Student: The target is a DUF2693 domain-containing protein from Cytophagales, and the binder is an antibody Fv.

Target sequence: MKRQLFHLAHSLRATGLSMADALKRAWQTIKLKAQMLVTPTRFTYVKEDGSERTAIGYYGAAPVVEGGKAENLASLAIRYFDTEVNGWRSFRADRLVIG

Starting design: VH: QVQLVQSGAEVKKPGASVKVSCKASGYTFTDYYMNWVRQAPRQGLEWMGMINPEDGTTRYAQKFKDRVTMTRDTSTSTVYMELSSLRSEDTAVYYCARSLFYHYLHSIAYWGQGTLVTVSS VL: DIVMTQTPLSLSVTPGQPASISCRSSESKSGDDEVFAVYWYLHKPGQPPQLLIYLNDMLFSGVPDRFSGSGSGTDFTLKISRVEAEDVGVYYCMQAARLPFTFGGGTKVEIK

Folding the sequences together gives this model.
């Protein structure tokens, strides 16, 4: 079990989720990020205005940058490279559509 | 390691042109955009434009579009910036600067050492 | 063109104390999922500018972790948790979300 899971779950719990639901959502978010490292991955999230976006994310479409800081494991803002707009976007882990 | 080596300082009279070179090494030259940015004495940084070395396409800031030409030579991994109709306010240090990301223009990361261009009558 | 308004114009900081530099964009992102890309540079005398922070909050390779970046709406911040002598110079923000790329006016950081 990675420390990422518990840090993200703690942040999700602060939004009102039970620890069980926070862990489930944190795991799905981490799986999505890992999938996007390997292959273009389709997913859906809800924007602040309530609208949905179905996106295809893939980190391989944006070359790896040398260095960079350790990821903020507690952040609910998840950055991804959007292959349809050819640019960086972000979604909220508490608004990722899972299931 | 990424290295950008620029041509030496230039002294020009008003109305002349200057052509500054920037030789790139340590990476695949055609994979990243090259920007030109200048800094006049006691002033901030000013973006002039960029070139995609793969196909030679350019984007220029409106302020410079009529006077600047950016080109590249893929056989020598060199970009060039030519500024014509020079004025005293064009006195500045001129930098070439490579984008951070592969084939993605929305960044500037690695800078050349700068080339001082002095325009005086 | 997007105007990047940088404050303060200068800072005089006791070594070991924190510093904070603000940059405000004249345009906001078009939705909460847009990444409005802001970059931070340190320009030391006699050297080219060096990249510190990319994409608002990512630490560039070789940059000490006392540097951090953040952004919200039109407000972007560079923080130095403990200013050291080698941090002296002029700091610039730059937006690369839209062409032409534009820089803030700079913040001169000095040690007192």
């Amino acid at each position: 079990m990675k420390r990422q899971l518990f840090h993200l779950a703690h942040s999700l719990r602060a939004t009102g989720l039970s620890m069980a639901d926070a862990l489930k959502r944190a795991w799905q978010t981490i799986k999505l990020k890992a999938q996007m490292l390997v292959t273009p991955t389709r997913f859906t999230y809800v924007k602040e205005d309530g609208s949905e976006r179905t996106a295809i994310g893939y980190y391989g479409a944006a070359p790896v940058v040398e260095g960079g800081k350790a990821e903020n494991l507690a952040s609910l803002a998840i950055r991804y490279f959007d292959t349809e707009v050819n640019g960086w976007r972000s979604f909220r882990a508490d608004r990722l559509v899972i299931g | 390691q990424v290295q950008l080596v620029q041509s030496g300082a230039e002294v020009k009279k008003p109305g002349a042109s200057v052509k500054v070179s920037c030789k790139a090494s340590g990476y695949t030259f055609t994979d990243y955009y090259m920007n030109w940015v200048r800094q006049a004495p006691r002033q901030g940084l000013e973006w002039m434009g960029m070139i995609n070395p793969e196909d030679g396409t350019t984007r220029y800031a409106q302020k410079f579009k009529d006077r600047v030409t950016m080109t590249r030579d893929t056989s020598t991994s060199t970009v060039y910036m030519e500024l014509s109709s020079l004025r005293s306010e064009d006195t500045a240090v001129y930098y070439c600067a490579r984008s951070l990301f592969y084939h993605y223009l929305h960044s500037i990361a690695y800078w050349g050492q700068g080339t001082l261009v002095t325009v005086s009558s | 063109d997007i105007v990047m308004t940088q404050t303060p114009l200068s800072l005089s900081v006791t070594p070991g104390q924190p510093a904070s530099i603000s940059c405000r964009s004249s345009e906001s992102k078009s939705g909460d999922d847009e990444v409005f890309a802001v970059y931070w540079y340190l320009h030391k005398p006699g050297q080219p500018p060096q990249l510190l922070i990319y994409l608002n909050d990512m630490l560039f390779s070789g940059v000490p972790d006392r540097f951090s970046g953040s952004g919200s709406g039109t407000d972007f911040t560079l923080k130095i948790s403990r200013v050291e002598a080698e941090d002296v110079g002029v700091y610039y923000c730059m937006q690369a979300a839209r062409l032409p790329f534009t820089f803030g006016g700079g913040t001169k950081v000095e040690i007192k």

How does this design sit on the target?

Tutor: Nothing here is assayed; every structure and every effect on binding is a model's prediction. Numbering runs sequentially along each chain.

In CDR-L1, VL D33 forms a salt bridge with target R89, VL D32 lies against target K47 and E48, and VL V35 rests on target W88 and R89. From CDR-L2, VL L55 also touches target W88, and VL D57 pairs with target R79. CDR-H3 brings VH Y104 onto target F81 and W88, and VH F101 onto target V65. Each step is compared with the baseline, the best design up to that point.

Student: What happens with D to G at position 32 of VL? Besides touching target K47 and E48, that aspartate hydrogen-bonds to the E48 backbone and pairs with target R95.

Tutor: The modelled interface deteriorates, and the variant cannot be placed reliably. Glycine removes a negative charge from beside target E48, but the lost side-chain interactions and extra loop flexibility probably outweigh that relief. The aspartate stays.

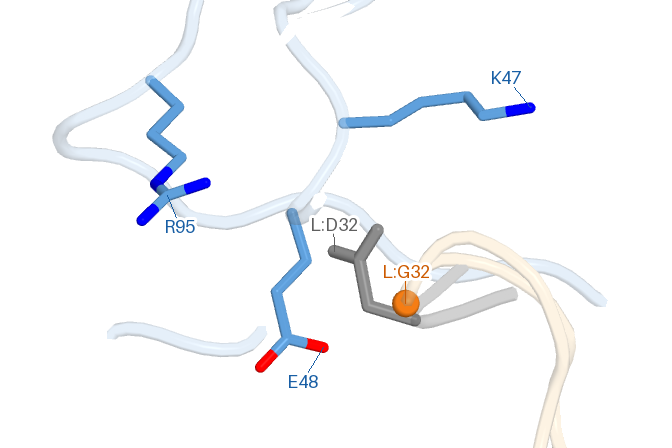
D to G at position 32 of VL, with the old side chain gray, the new residue orange, and target K47, E48 and R95 blue. The close-ups each come from a single predicted structure, whose polar contacts are dashed; the discussion ignores those that don't recur across predictions.

Student: And D to Q at position 57 of VL, the salt-bridge partner of target R79?

Tutor: This too makes the modelled interface deteriorate, so the baseline stands. There is no dependable pose to inspect. Glutamine can form hydrogen bonds but has no charge, which suggests that attraction to the arginine matters.

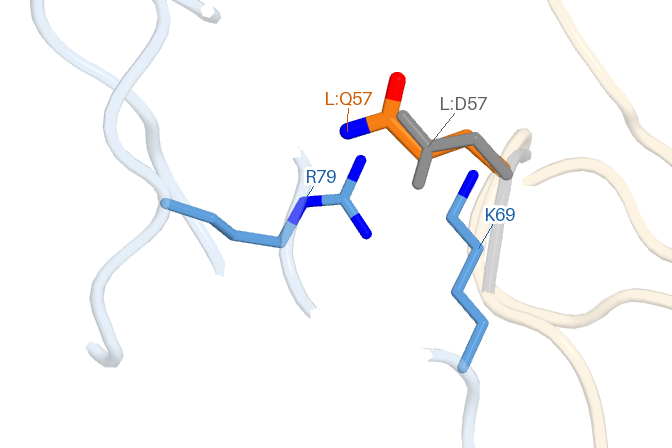
D to Q at position 57 of VL, laid onto the earlier pose, with target K69 and R79.

Student: VL V35 rests on target W88 and R89. How does V to D at position 35 fare?

Tutor: The modelled interface deteriorates, and valine is retained. The variant's placement is uncertain. Even with an arginine nearby, pressing a carboxylate against tryptophan probably costs too much in lost hydration.

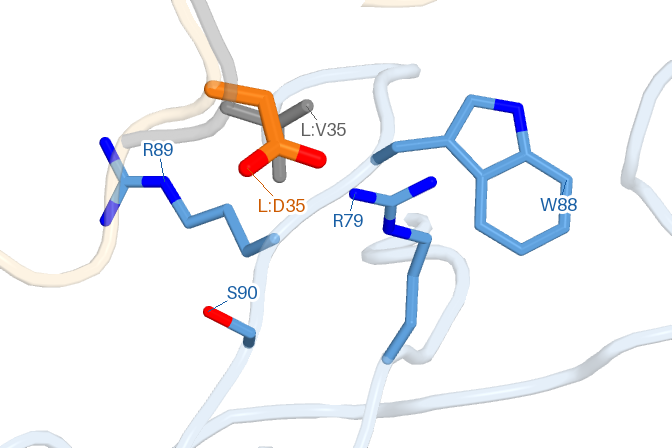
V to D at position 35 of VL, with target R79, W88, R89 and S90.

Student: What about G to D at position 31 of VL? This CDR-L1 glycine has no consistent contact with the target.

Tutor: The modelled interface improves, and this variant becomes the baseline. VL D31 forms salt bridges with target K47 and R89, so the likely benefit is an acid facing a basic patch. Elsewhere, VL V35 gains a backbone hydrogen bond with target W88, VH F101 reaches that tryptophan, and VL M58 meets target R79, although VL D32 loses its pairing with target R95.

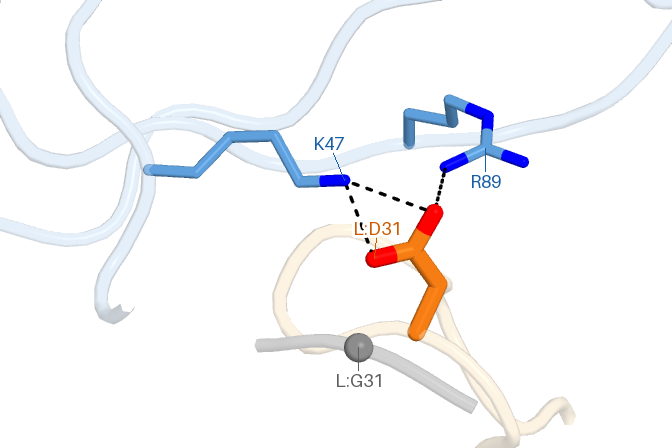
G to D at position 31 of VL, with target K47 and R89.

Student: In CDR-H3, VH Y104 now touches target F81, G87 and W88. What does Y to V at position 104 do?

Tutor: The modelled interface improves greatly, and the substitution is carried forward. The pose shifts, with valine settling against target Y58, F81 and W88. VH F101 gains contact with target G60, VH H103 with target Y58, and VL D31 adds a salt bridge to target R53, while VL D32 stops packing against target E48. The smaller hydrophobic side chain plausibly lets the whole Fv seat better.

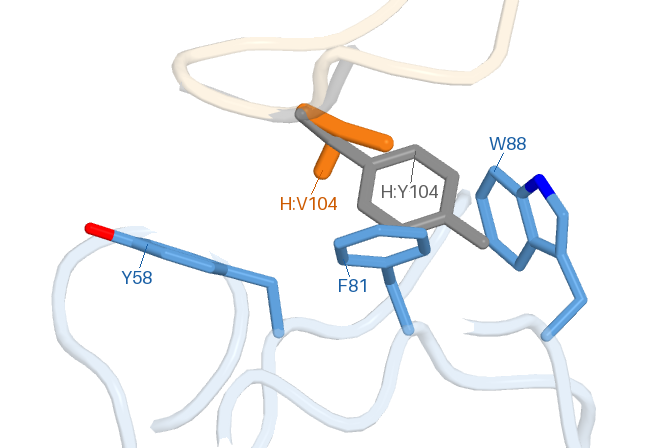
Y to V at position 104 of VH, the old binder laid onto the new pose, with target Y58, F81 and W88.

Student: Next is L to I at position 100 of VH, where leucine makes no lasting target contact. Does it matter?

Tutor: The modelled interface is essentially unchanged, and the baseline keeps leucine. Isoleucine finds no steady partner either, which probably explains the indifference.

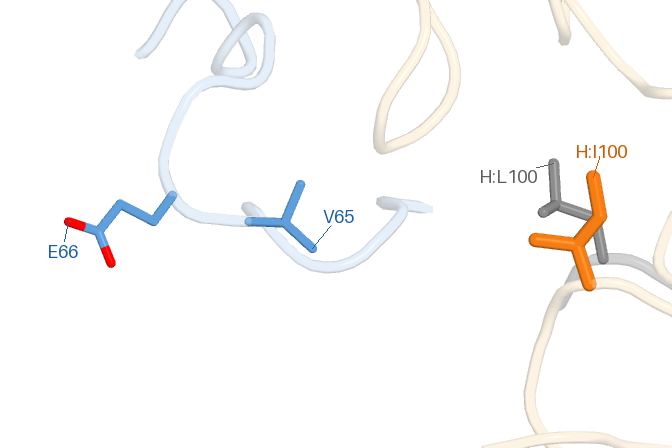
L to I at position 100 of VH, with target V65 and E66.

Student: VL A96, in CDR-L3, only grazes target W88. What follows from A to Y at position 96?

Tutor: The modelled interface stays about level, so alanine remains. Despite its size, tyrosine also just brushes target W88. VH H106 gains a hydrogen bond to the backbone of target N86, without evident benefit.

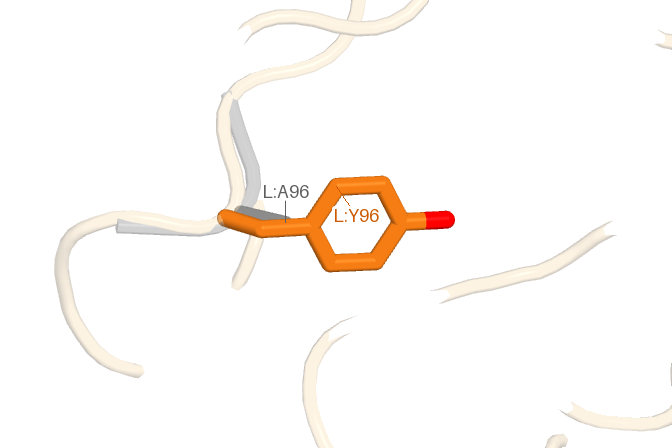
A to Y at position 96 of VL, with no target residue close enough to draw.

Student: And F to W at position 101 of VH, where the ring lies against target G60 and W88?

Tutor: It makes little difference to the modelled interface and is not kept. Tryptophan preserves both contacts, adds target A61 and A62, and hydrogen-bonds to the A61 backbone. The contacts do not explain why these additions bring no gain.

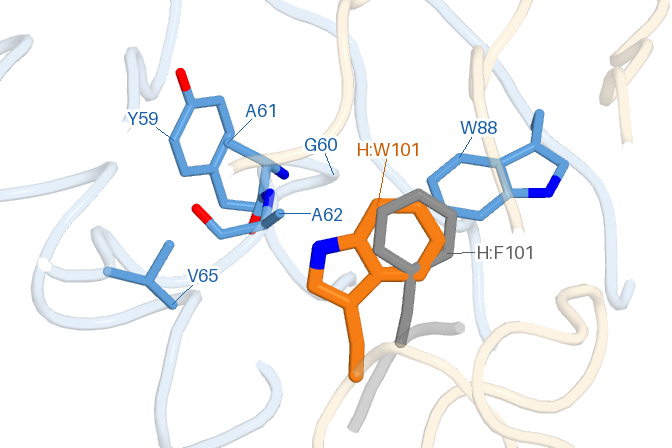
F to W at position 101 of VH, with target G60, A61, A62 and W88.

Student: VH H106 touches target F81, and its backbone hydrogen-bonds to target W88. How about H to W at position 106?

Tutor: The modelled interface deteriorates, so histidine stays. The new ring still meets target F81, but a hydrogen bond to the target N86 backbone replaces the one to W88. VH F101, H103 and V104 lose their respective contacts with target G60, Y58 and W88, suggesting that the extra bulk displaces the loop.

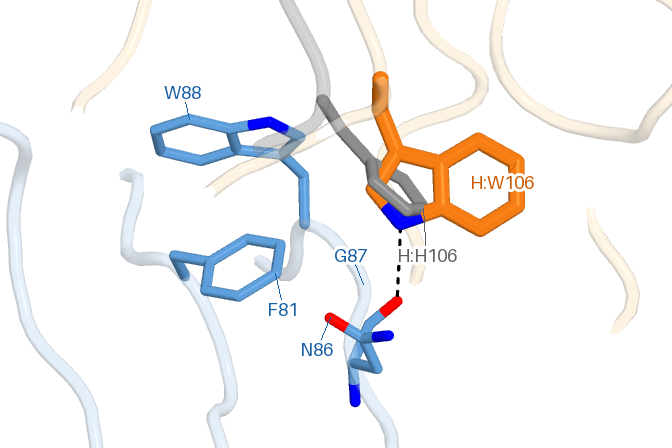
H to W at position 106 of VH, with target F81, N86, G87 and W88.

Student: VL D33 pairs with target R53 and R89, touches target Y45 and K47, and hydrogen-bonds to that tyrosine. What does D to F at position 33 do?

Tutor: The modelled interface deteriorates sharply, and the baseline holds. Phenylalanine keeps the packing and a backbone hydrogen bond with target S90, but loses both salt bridges and the bond to target Y45. VL D31 also loses its bridges to target K47 and R53. A bulky neutral ring apparently disrupts the surrounding charge network.

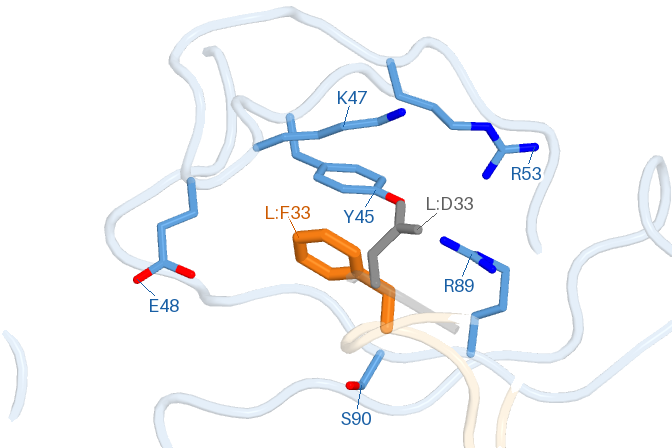
D to F at position 33 of VL, with target Y45, K47, R53, R89 and S90.

Student: What about L to P at position 105 of VH, where leucine rests on target F81?

Tutor: With this step the modelled interface improves, and proline joins the baseline. It touches the same target F81, so contacts alone do not account for the gain. Proline restricts the backbone and may hold CDR-H3 in a suitable shape.

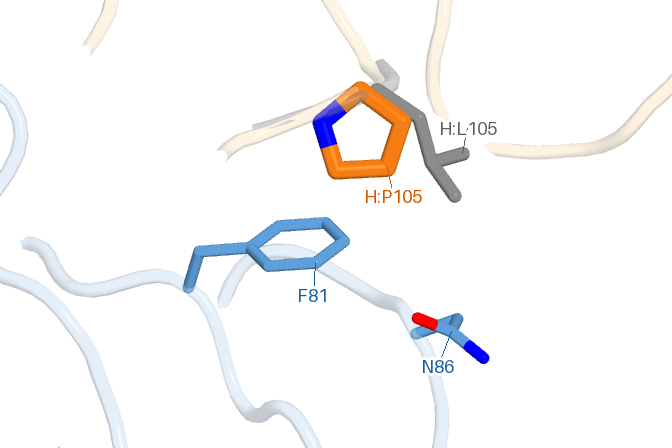
L to P at position 105 of VH, with target F81 and N86.

Student: VH Y102 lies against target V38 and Y58. How does Y to P at position 102 fare?

Tutor: The modelled interface is much the same, and tyrosine is retained. Proline has no consistent target contact. VH L100 leaves target A62 and VL M58 leaves target R79, while VL S61 gains a hydrogen bond to the backbone of target E66. These changes may offset one another, or simply count for little.

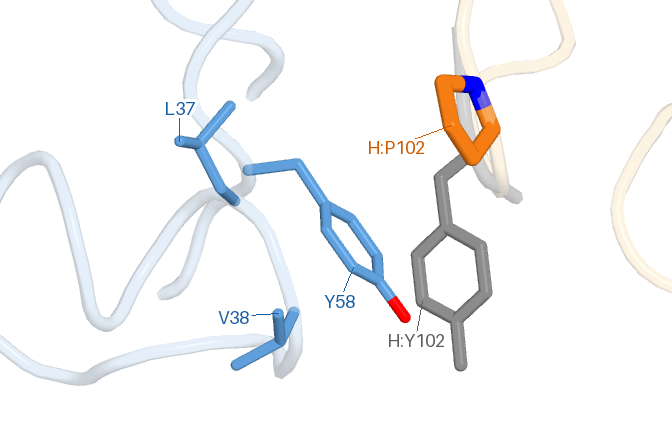
Y to P at position 102 of VH, with target L37, V38 and Y58.

Student: And Y to I at position 39 of VL, a CDR-L1 residue that only skims target W88?

Tutor: There is no clear change in the modelled interface, so the baseline stands. Isoleucine makes no steady contact, suggesting that the tyrosine's glancing one contributes little.

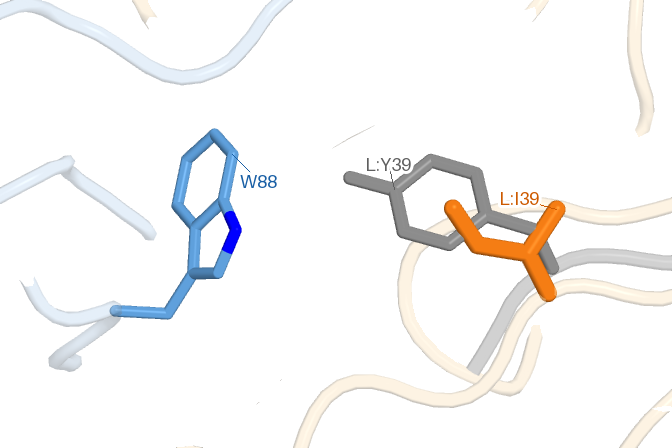
Y to I at position 39 of VL, with target W88.

Student: VL L55 touches target W88 and hydrogen-bonds through its backbone to target R79. What comes of L to I at position 55?

Tutor: The modelled interface holds about steady, and leucine stays. Isoleucine preserves both interactions and packs against target R79, while VL V35 and M58 lose contact with that arginine. This looks like an even trade.

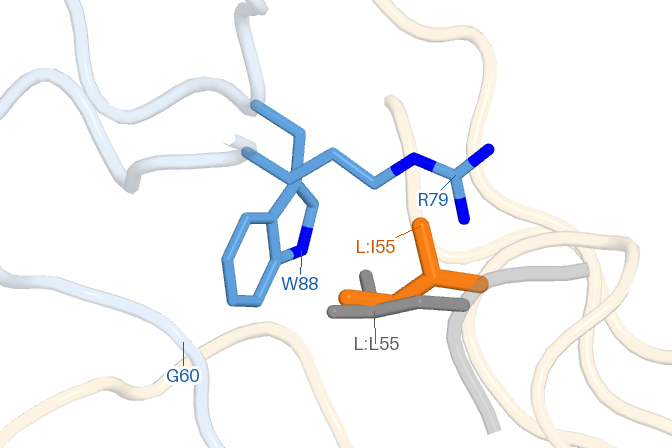
L to I at position 55 of VL, with target G60, R79 and W88.

Student: What about D to L at position 33 of VL, replacing the aspartate that bonds with target Y45, R53 and R89?

Tutor: The modelled interface deteriorates, so aspartate remains. Leucine lies against target Y45, K47 and R89 and keeps the backbone bond with target S90, but its side chain forms no salt bridge or hydrogen bond. VL D31 also loses target R53, and VL D32 its bond to target E48. As with phenylalanine, hydrophobic packing seems unable to replace the carboxylate.

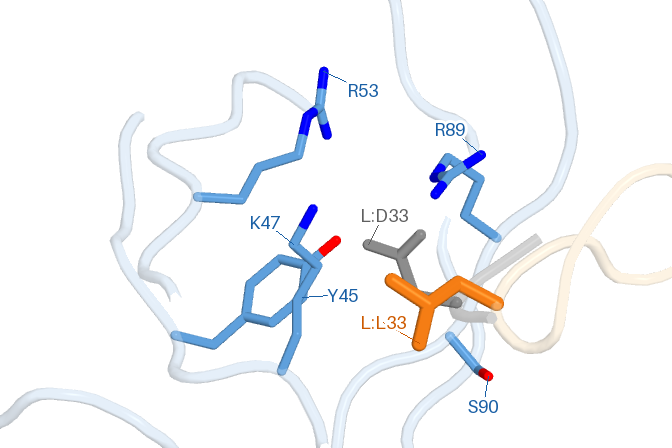
D to L at position 33 of VL, with target Y45, K47, R53, R89 and S90.

Student: The framework residue VL Y54 now touches target A62. What does Y to W at position 54 do?

Tutor: It leaves the modelled interface roughly as it is, and is not carried forward. Tryptophan covers target A61 and A62, and VL L59 meets target G68, but VL M58 loses target R79. A larger ring appears to offer no net advantage.

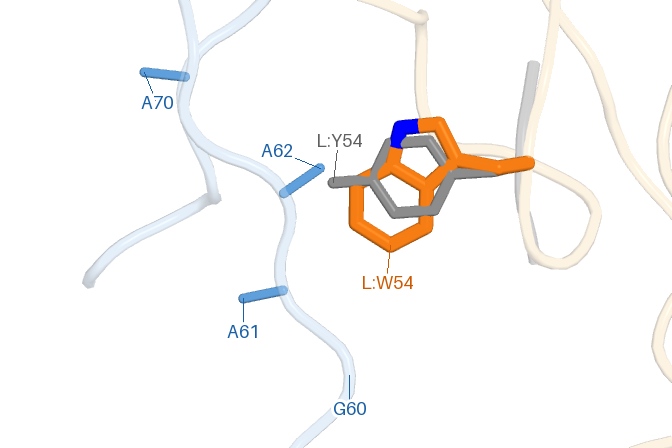
Y to W at position 54 of VL, with target G60, A61, A62 and A70.

Student: How about Y to F at position 102 of VH, against target V38 and Y58?

Tutor: The modelled interface is practically unaltered, and the baseline keeps tyrosine. Phenylalanine makes both contacts, so the hydroxyl seems dispensable.

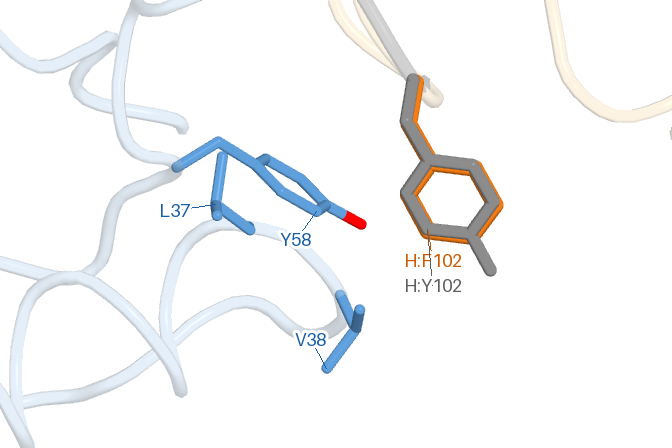
Y to F at position 102 of VH, with target L37, V38 and Y58.

Student: And Y to K at position 102 of VH, replacing that same ring beside target V38 and Y58?

Tutor: Again the modelled interface is about unchanged, and tyrosine stays. Lysine has no stable target contact, and VL M58 loses target R79. With proline, phenylalanine and lysine all tolerated, this side chain probably carries little of the interface.

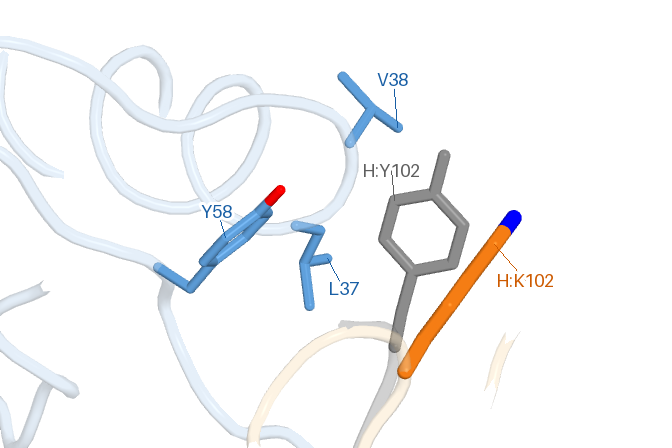
Y to K at position 102 of VH, with target L37, V38 and Y58.

Student: Which design ranks best overall?

Tutor: The one combining G to D at position 31 of VL, Y to V at position 104 of VH, and L to P at position 105 of VH. Its modelled interface improves greatly on the start, and its pose is predicted with confidence.

Final design: VH: QVQLVQSGAEVKKPGASVKVSCKASGYTFTDYYMNWVRQAPRQGLEWMGMINPEDGTTRYAQKFKDRVTMTRDTSTSTVYMELSSLRSEDTAVYYCARSLFYHVPHSIAYWGQGTLVTVSS VL: DIVMTQTPLSLSVTPGQPASISCRSSESKSDDDEVFAVYWYLHKPGQPPQLLIYLNDMLFSGVPDRFSGSGSGTDFTLKISRVEAEDVGVYYCMQAARLPFTFGGGTKVEIK

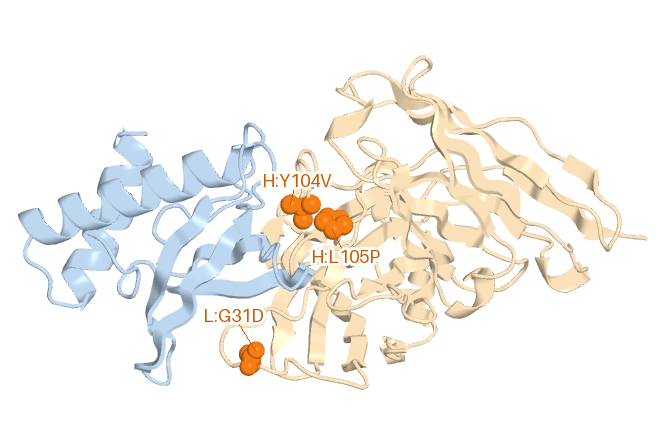
The whole final complex, with the target pale blue, the binder pale orange, and side chains that differ from the start as orange spheres.

Student: So what does this target want from a binder?

Tutor: The predictions favor acids facing its basic residues: VL D31 and D33 toward target R53 and R89, and VL D57 toward target R79. They also prefer aspartate to glycine at VL position 32.

Around the aromatic patch of target Y58, F81 and W88, they favor compact hydrophobic residues, namely VH V104, VH P105 and VL V35, with VH H106 alongside. VH position 102 is permissive, and larger rings bring no predicted gain at VH position 101 or VL positions 54 and 96.

They argue against hydrophobic replacements for VL D33, neutralizing VL D57, putting an acid at VL position 35, and crowding the aromatic patch with tyrosine at VH position 104 or tryptophan at VH position 106.